Biochemist: The target is a TPR repeat-containing protein from Nostocaceae.

Target sequence: MNKLNIYETWFDQGMALQESDKHAEALACFQKAIEMKPDFIPAWVYQGISLEQLERYDEALASFDEAIEINPNVTDLWYNKGATLCTLQHYEDAMTCFDKVLEIDPNNAIAQTARSLTLSTLESFKQAQKSTTLDVKEQPALSHVLNNTEARTTKVAKLSKL

Starting minibinder: MSERERERERERERRRRRRRRRRRIRREFRKLEGRLKGLQEEIEEGGDGNFDEHFRNLIKIWNEERFLNRLEEQEEEE

Folding the sequences together gives this model.
């Protein structure tokens, strides 16, 4: 029989509400867990996720940033911040976040996949912008990046087999 | 049946419950690994389409993995 801490009880209730798509109610539960144990990082992560589901993206980023100041070496915070930034189409900032995840945990297949997908998306965005400007002098290295796209895709497929 | 025999039976039941929990956690990890592999194949086959959906699925997979890791750590501490 497990002895439950009261902050874990609030967190578990928040998780159940999140799975039922009751994001505002889940948010309230995660906030109570944070009040009781402010260094309980899972509650900060899921508070941010609930805020993202409510399309309150700036508040989600603030939730991740607040917890990052408490402990900057938690991959969950950087990963979910990066994911929120991708939703906002802030792909370069998202890449910084995923690079931080991989600095902490280099062999994480999920973060490697997220980084690869973000990089591919960023390169497609830059390609479209370059075609609109028609400024050839500014992007001499872009063709080199495009030639490496297949290698990155193959590397991601290889890592998924681990 | 003596009280010692009842205690030994309760201890055996607790150990069986722990083994069932560990098997359940490992099964969930295998399901998660399969979902990730399937998503990676979709990303490679689908090209540039559905990037937002792919990121949402990666977020879900990440968070489920972290939850399973926490359950596994709790089980090992028992």
């Amino acid at each position: 029989m497990n002895k439950l801490n009261i902050y874990e009880t609030w967190f578990d209730q928040g998780m159940a509400l999140q799975e039922s798509d009751k994001h505002a109610e889940a948010l309230a539960c995660f906030q109570k867990a944070i009040e009781m144990k402010p260094d309980f990082i899972p509650a900060w992560v899921y508070q941010g996720i609930s805020l993202e589901q409510l399309e309150r993206y700036d508040e989600a980023l603030a939730s991740f940033d607040e917890a990052i100041e408490i402990n900057p070496n938690v991959t969950d915070l950087w990963y979910n911040k990066g994911a929120t930034l991708c939703t906002l189409q802030h792909y370069e900032d998202a890449m910084t976040c995923f690079d931080k995840v991989l600095e902490i945990d280099p062999n994480n297949a999920i973060a490697q996949t997220a980084r690869s997908l973000t990089l591919s998306t960023l390169e497609s965005f830059k390609q479209a912008q370059k075609s609109t400007t028609l400024d050839v002098k500014e992007q001499p290295a872009l063709s080199h990046v495009l030639n490496n796209t297949e290698a990155r895709t193959t590397k991601v497929a290889k890592l998924s087999k681990l | 049946m003596s009280e010692r025999e009842r205690e030994r039976e309760r201890e055996r039941e607790r150990r069986r419950r722990r083994r069932r929990r560990r098997r359940r956690i490992r099964r969930e990890f295998r399901k998660l690994e399969g979902r990730l592999k399937g998503l990676q194949e979709e990303i490679e086959e689908g090209g540039d389409g559905n990037f937002d959906e792919h990121f949402r699925n990666l977020i879900k997979i990440w968070n489920e993995e972290r939850f399973l890791n926490r359950l596994e750590e709790q089980e090992e501490e028992e």

Structural biologist: The structures and binding effects we discuss are all predicted by computation, not measured.

Biochemist: What does Leu58Glu + Glu78Val do to the binder?

Structural biologist: Leu58, in the second helix, packs against the target's Thr113 and Ala114, and its backbone hydrogen-bonds to Tyr79. Glu78, at the tail, has no stable contact. The mutant ranks far lower than the start and is dropped. It has no reliable docked position. Burying a charge at 58 is the likely cost, though the two substitutions cannot be separated.

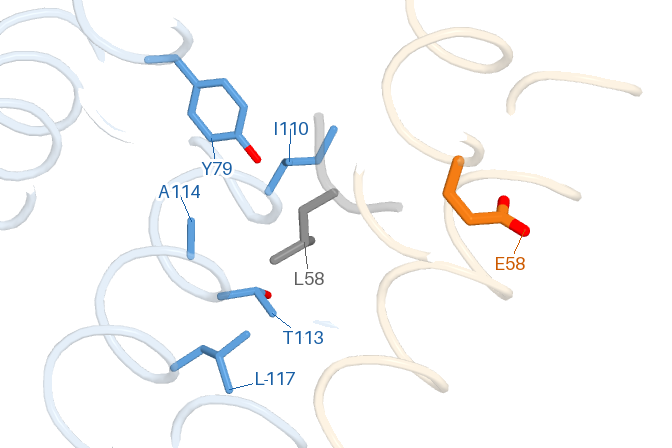
Leu58Glu laid onto the earlier pose near the target's Tyr79, Thr113 and Ala114, with the old side chain gray, the new one orange and target residues blue. These views use one predicted model apiece and draw its polar contacts as dashes; a bond that most other predictions lack is treated as absent in the text.

Biochemist: And Gln74Arg?

Structural biologist: Gln74, late in the second helix, makes no lasting contact with the target. This mutant is a better predicted binder and becomes the best design so far. The binder shifts position, but the arginine finds no steady partner either, so the contacts leave the gain unexplained.

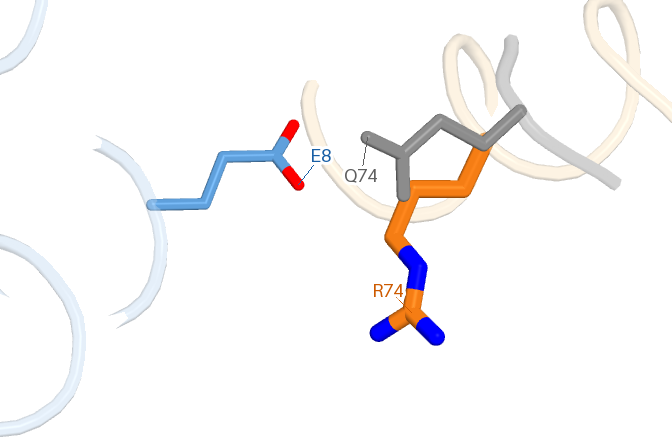
Gln74Arg with the target's Glu8.

Biochemist: How does Leu58Phe fare on that design?

Structural biologist: Leu58 now rests on the target's Ile110, Thr113 and Ala114. The substitution is computed to be strongly unfavorable, so leucine stays. No dependable complex emerges. Phenylalanine is hydrophobic too, which suggests that this site demands a particular size and shape, and that a rigid ring does not fit.

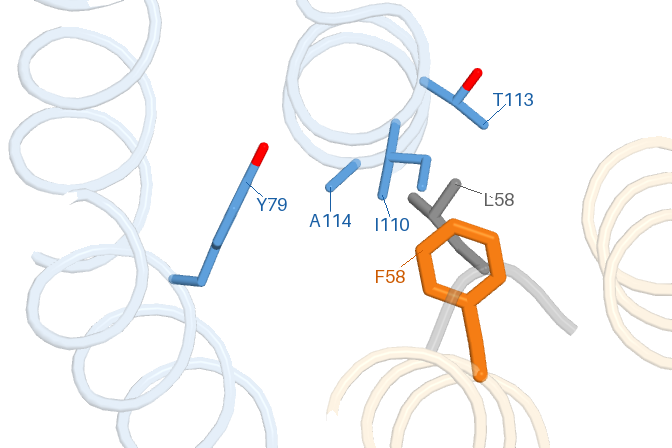
Leu58Phe with the target's Tyr79, Ile110, Thr113 and Ala114.

Biochemist: What about Asp52Ile?

Structural biologist: Asp52, early in the second helix, only grazes the target's Lys161. The mutant ranks lower and is set aside. Isoleucine just brushes the target's Cys86 and Thr87, while the binder's Ile61 loses its packing on the target's Ile110. That loss may outweigh such faint new contacts.

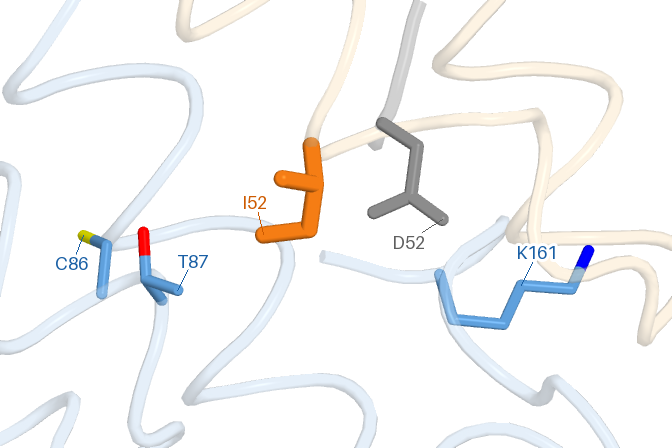
Asp52Ile with the target's Cys86, Thr87 and Lys161.

Biochemist: What happens with Arg66Tyr?

Structural biologist: Arg66, in the second helix, lies against the target's Asp76. The ranking hardly moves, and arginine is retained. The binder shifts, with the tyrosine packing on the target's Tyr46 as well as Asp76. A positive charge seems dispensable here, even beside an acid.

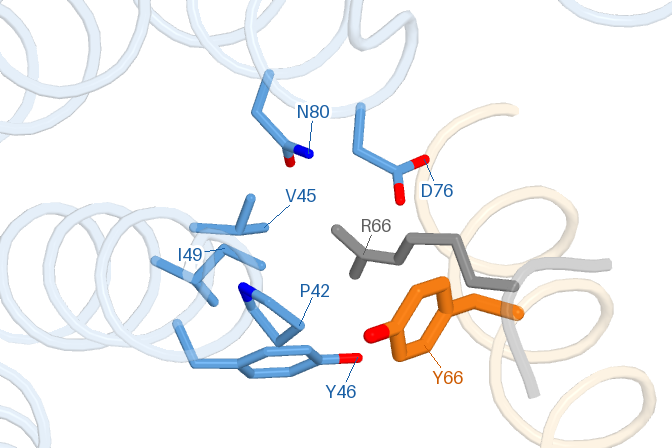
Arg66Tyr with the target's Tyr46 and Asp76.

Biochemist: And Ile43Ser?

Structural biologist: Ile43, in the first helix, packs on the target's Leu117. This is a much poorer predicted binder and is not kept. Serine holds no steady contact, probably being too small and polar to cover that leucine. Elsewhere, the binder's Asn63 meets the target's Ile49, and its Glu77 comes near the target's Glu8, where like charges may repel.

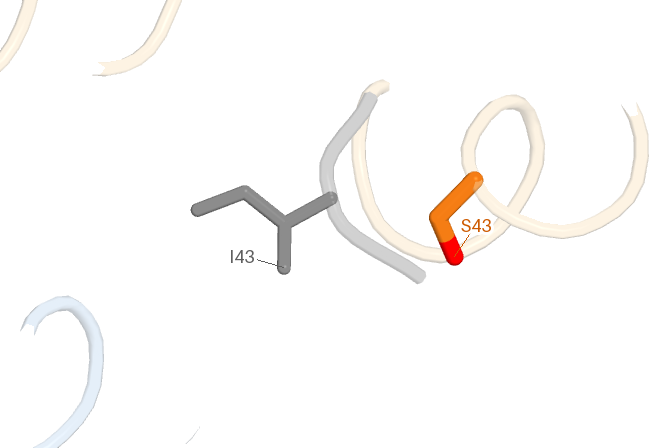
Ile43Ser, with the old binder laid onto the new pose and no target residue close enough to draw.

Biochemist: What does Asp52Leu + Phe55Met do?

Structural biologist: Asp52 skims the target's Lys161, while Phe55, a helical turn away, sits among the target's Ala83, Cys86, Phe98 and Leu117. The pair ranks higher, giving a new best design so far. Leu52 lightly touches the target's Cys86 and Thr87, Met55 packs on Cys86 and Ala114, and the binder's Phe51 gains the target's Thr118. Flexible methionine may let this hydrophobic patch settle better, but neither substitution appears alone, so neither can claim the credit.

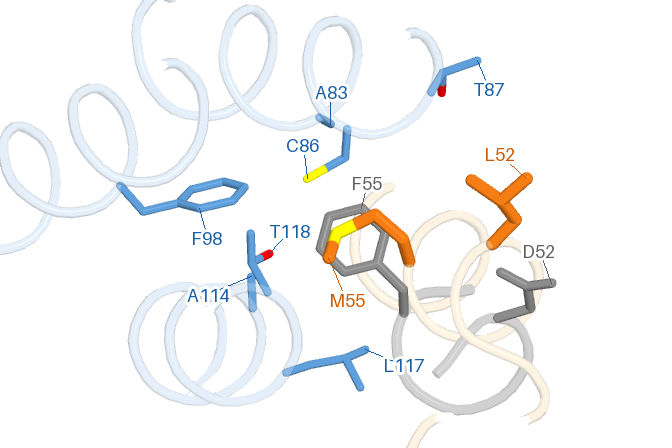
Asp52Leu + Phe55Met with the target's Cys86, Thr87, Phe98 and Ala114.

Biochemist: How about Leu36Phe + Ile59Ser?

Structural biologist: Leu36, in the first helix, scarcely reaches the target's Thr113. Ile59, in the second, packs on the target's Tyr79 and Ala83. The mutant ranks about level with the best design so far, which stands. Phe36 covers the target's Thr113 and Leu117, while Ser59 keeps only faint contact with its old partners. The binder's Leu39 gains the target's Leu117, Met55 trades the target's Cys86 for Phe98, and Leu58 loses its backbone hydrogen bond to Tyr79. Gains and losses may cancel.

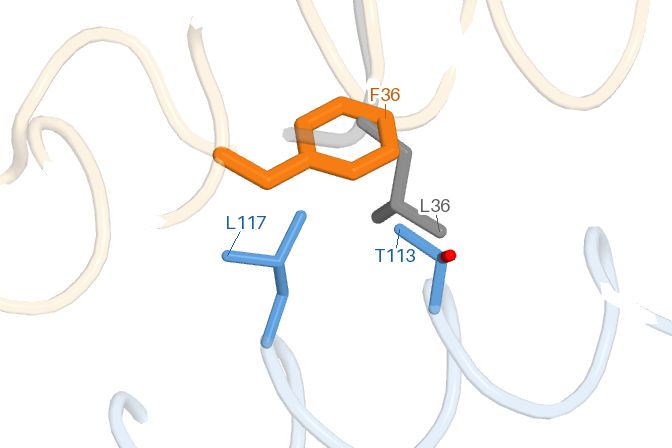
Leu36Phe with the target's Thr113 and Leu117, the old binder laid onto the new pose.

Biochemist: And Ile59Ser by itself?

Structural biologist: It replaces the same isoleucine against the target's Tyr79 and Ala83. Alone, it is computed to be favorable and is carried forward. Serine again hardly touches those residues, and Leu58 again loses its bond to the target's Tyr79, but Met55 gains the target's Phe98. A smaller side chain may let the helix seat better. The comparison also suggests that Phe36 offsets this benefit despite its added packing.

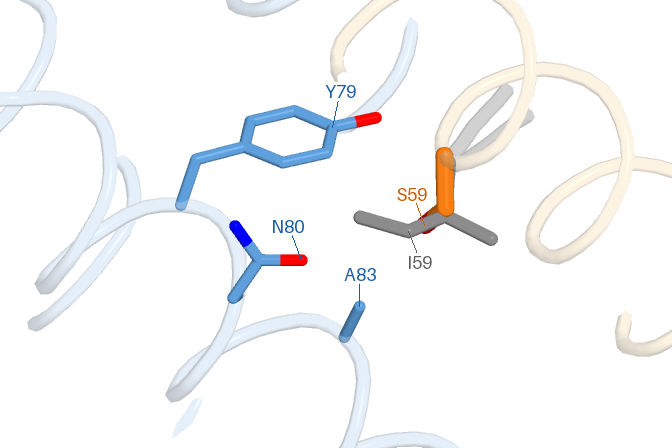
Ile59Ser with the target's Tyr79, Asn80 and Ala83.

Biochemist: What does Arg66Phe change?

Structural biologist: In this design, Arg66 packs on the target's Asp76 and forms a salt bridge with it. Predicted binding is essentially unchanged, so arginine remains. The ring contacts the target's Pro42, Tyr46 and Asp76, and the binder's Ser59 gains hydrogen bonding to the target's Tyr79. These contacts may make up for the lost salt bridge.

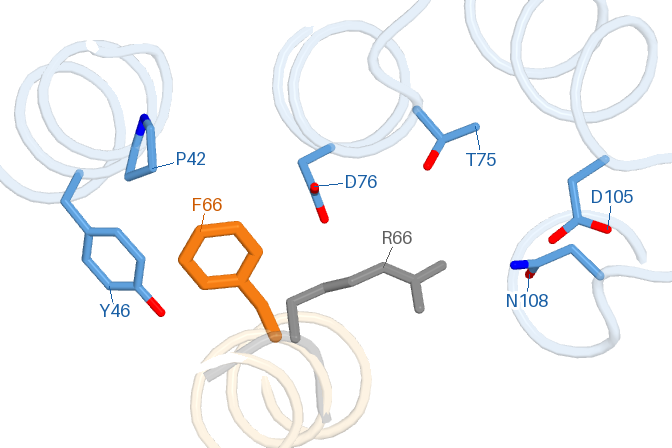
Arg66Phe with the target's Pro42, Tyr46 and Asp76.

Biochemist: And Arg70Lys?

Structural biologist: Arg70, in the second helix, leans on the target's Phe11. The mutant ranks much the same and is not adopted. Lysine leans on the target's Pro42 instead, so one long, positive side chain appears to serve as well as the other.

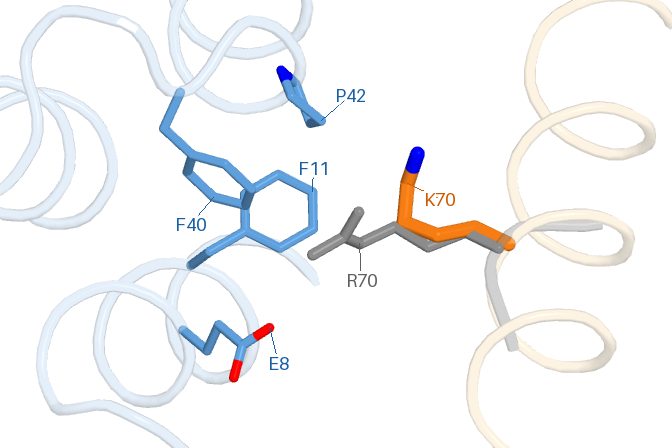
Arg70Lys with the target's Phe11 and Pro42.

Biochemist: How does Asn63His do?

Structural biologist: Asn63, midway along the second helix, hydrogen-bonds to the target's Asn80. The substitution is computed to be neutral, and asparagine stays. Histidine keeps that bond and packs on the target's Ile49, while Ser59 picks up hydrogen bonding to the target's Tyr79. Either residue seems able to satisfy Asn80, and the extra contacts bring no evident gain.

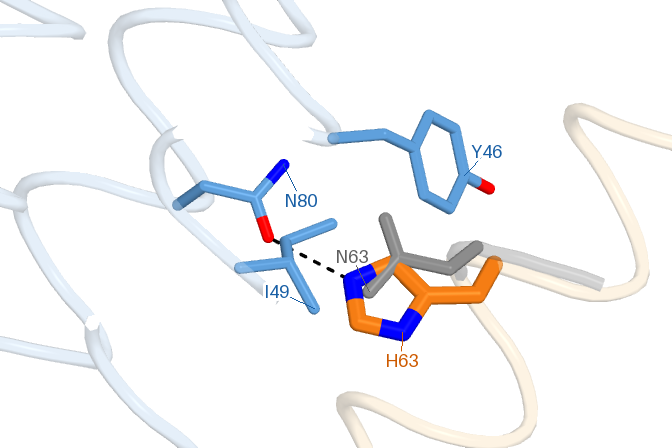
Asn63His with the target's Tyr46, Ile49 and Asn80.

Biochemist: What about Leu36Gln?

Structural biologist: Leu36 now packs on the target's Leu117. There is no real change in rank, so leucine is kept. Glutamine makes the same contact, and the binder's Arg70 gains the target's Pro42. Position 36 is probably exposed enough to accept a polar tip.

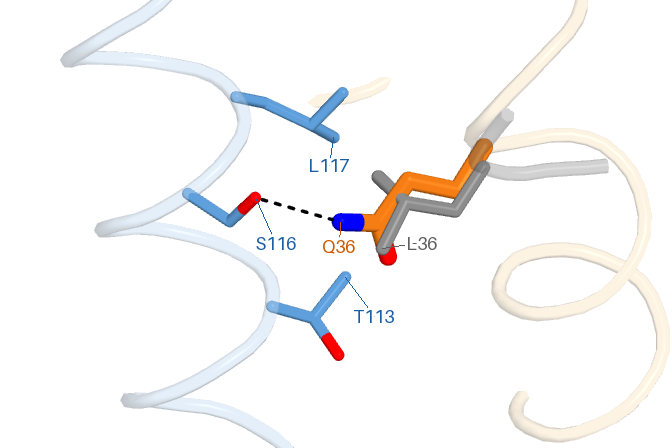
Leu36Gln with the target's Thr113, Ser116 and Leu117.

Biochemist: And Asp48Pro?

Structural biologist: Asp48 sits in the loop between the helices, with no persistent target contact. The mutant is a poorer predicted binder and is discarded. Proline has no steady contact either, so the interface offers no explanation. Its rigid backbone might disturb the turn that positions the helices.

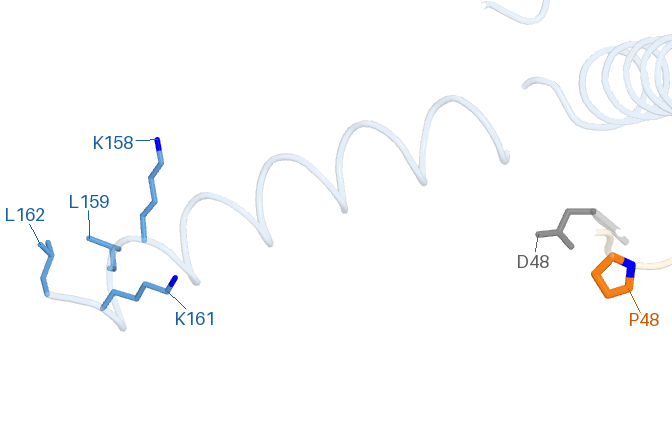
Asp48Pro with the target's Lys158, Leu159, Lys161 and Leu162.

Biochemist: What comes of Phe67Tyr + Arg70Tyr?

Structural biologist: Both lie in the second helix, Phe67 against the target's Met15 and Arg70 against its Phe11. This mutant ranks higher and takes over as the best design so far. Tyr67 packs on the target's Phe11 and Met15, and Tyr70 on Phe11, Phe40 and Pro42. The binder's Arg74 also reaches the target's Leu4 and Glu8. The rings plausibly cover this hydrophobic surface more fully, although their separate contributions are unknown.

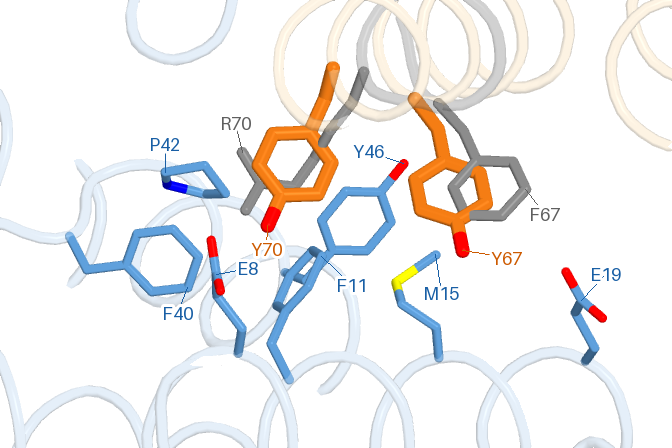
Phe67Tyr + Arg70Tyr with the target's Phe11, Met15, Phe40 and Pro42.

Biochemist: And Leu39Arg?

Structural biologist: Leu39, in the first helix, rests on the target's Leu117. The substitution is computed to be unfavorable, so leucine stays. Arginine finds no stable partner. Although the binder's Met55 gains the target's Leu117, Gln40 loses its hydrogen bonds to the target's Ser116 and Ser120, and Ile43 comes off Ser120. A charge at this hydrophobic spot seems to loosen the first helix's hold.

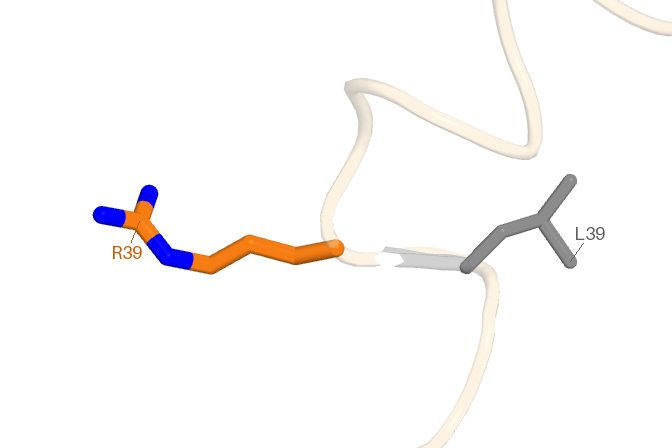
Leu39Arg, with the old binder laid onto the new pose and no target residue close enough to draw.

Biochemist: What does Glu78Asp do?

Structural biologist: Glu78, at the binder's tail, just grazes the target's Asn2. The mutant ranks about the same, and glutamate is retained. Aspartate grazes the target's Lys3 instead. Shortening an acid this peripheral probably alters little.

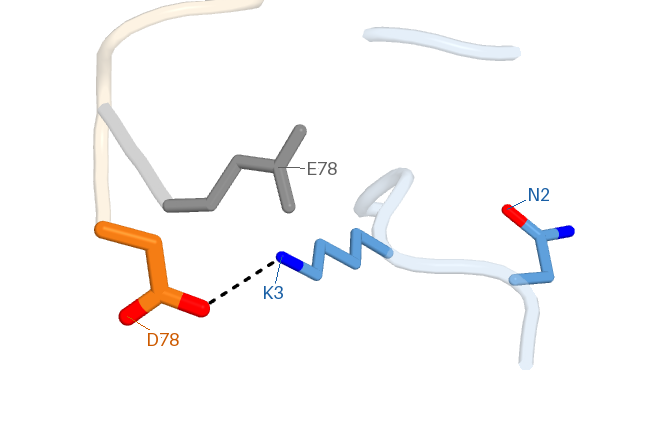
Glu78Asp with the target's Asn2 and Lys3.

Biochemist: Which design is best overall?

Structural biologist: The one carrying Asp52Leu + Phe55Met + Ile59Ser + Phe67Tyr + Arg70Tyr + Gln74Arg. It ranks far higher than the start, and its interface is predicted with confidence.

Final sequence: MSERERERERERERRRRRRRRRRRIRREFRKLEGRLKGLQEEIEEGGDGNFLEHMRNLSKIWNEERYLNYLEEREEEE

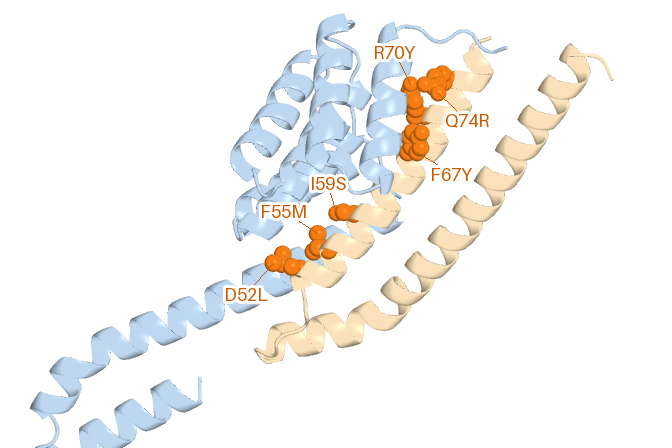
The whole final complex, with the target pale blue, the binder pale orange and side chains that differ from the start as orange spheres.

Biochemist: So what does this target want from a binder?

Structural biologist: The predictions favor a long, well-fitted hydrophobic face on the second helix. The binder's Phe51, Met55 and Leu58 cover the target's surface around Cys86, Phe98, Ala114 and Leu117. Trp62, never substituted here, nestles among the target's Tyr79, Val101 and Ile110 and hydrogen-bonds to Asp76. Small serine is preferred to isoleucine at 59, and position 63 suits a hydrogen-bonding partner for the target's Asn80. Tyrosines at 67 and 70 are favored as a pair over the target's Phe11 patch, with the binder's Arg74 ending up in a salt bridge to the target's Asp12.

On the first helix, the predictions favor hydrophobic side chains at 39 and 43, near the target's Leu117 and Thr121, while the binder's Gln40 hydrogen-bonds to the target's Ser116 and Ser120. Positions 36 and 66 tolerate some variety, but added contacts there bring no predicted gain.

They argue against a ring or, probably, a charge at 58, serine at 43, arginine at 39, isoleucine at 52 and proline at 48 in the connecting loop.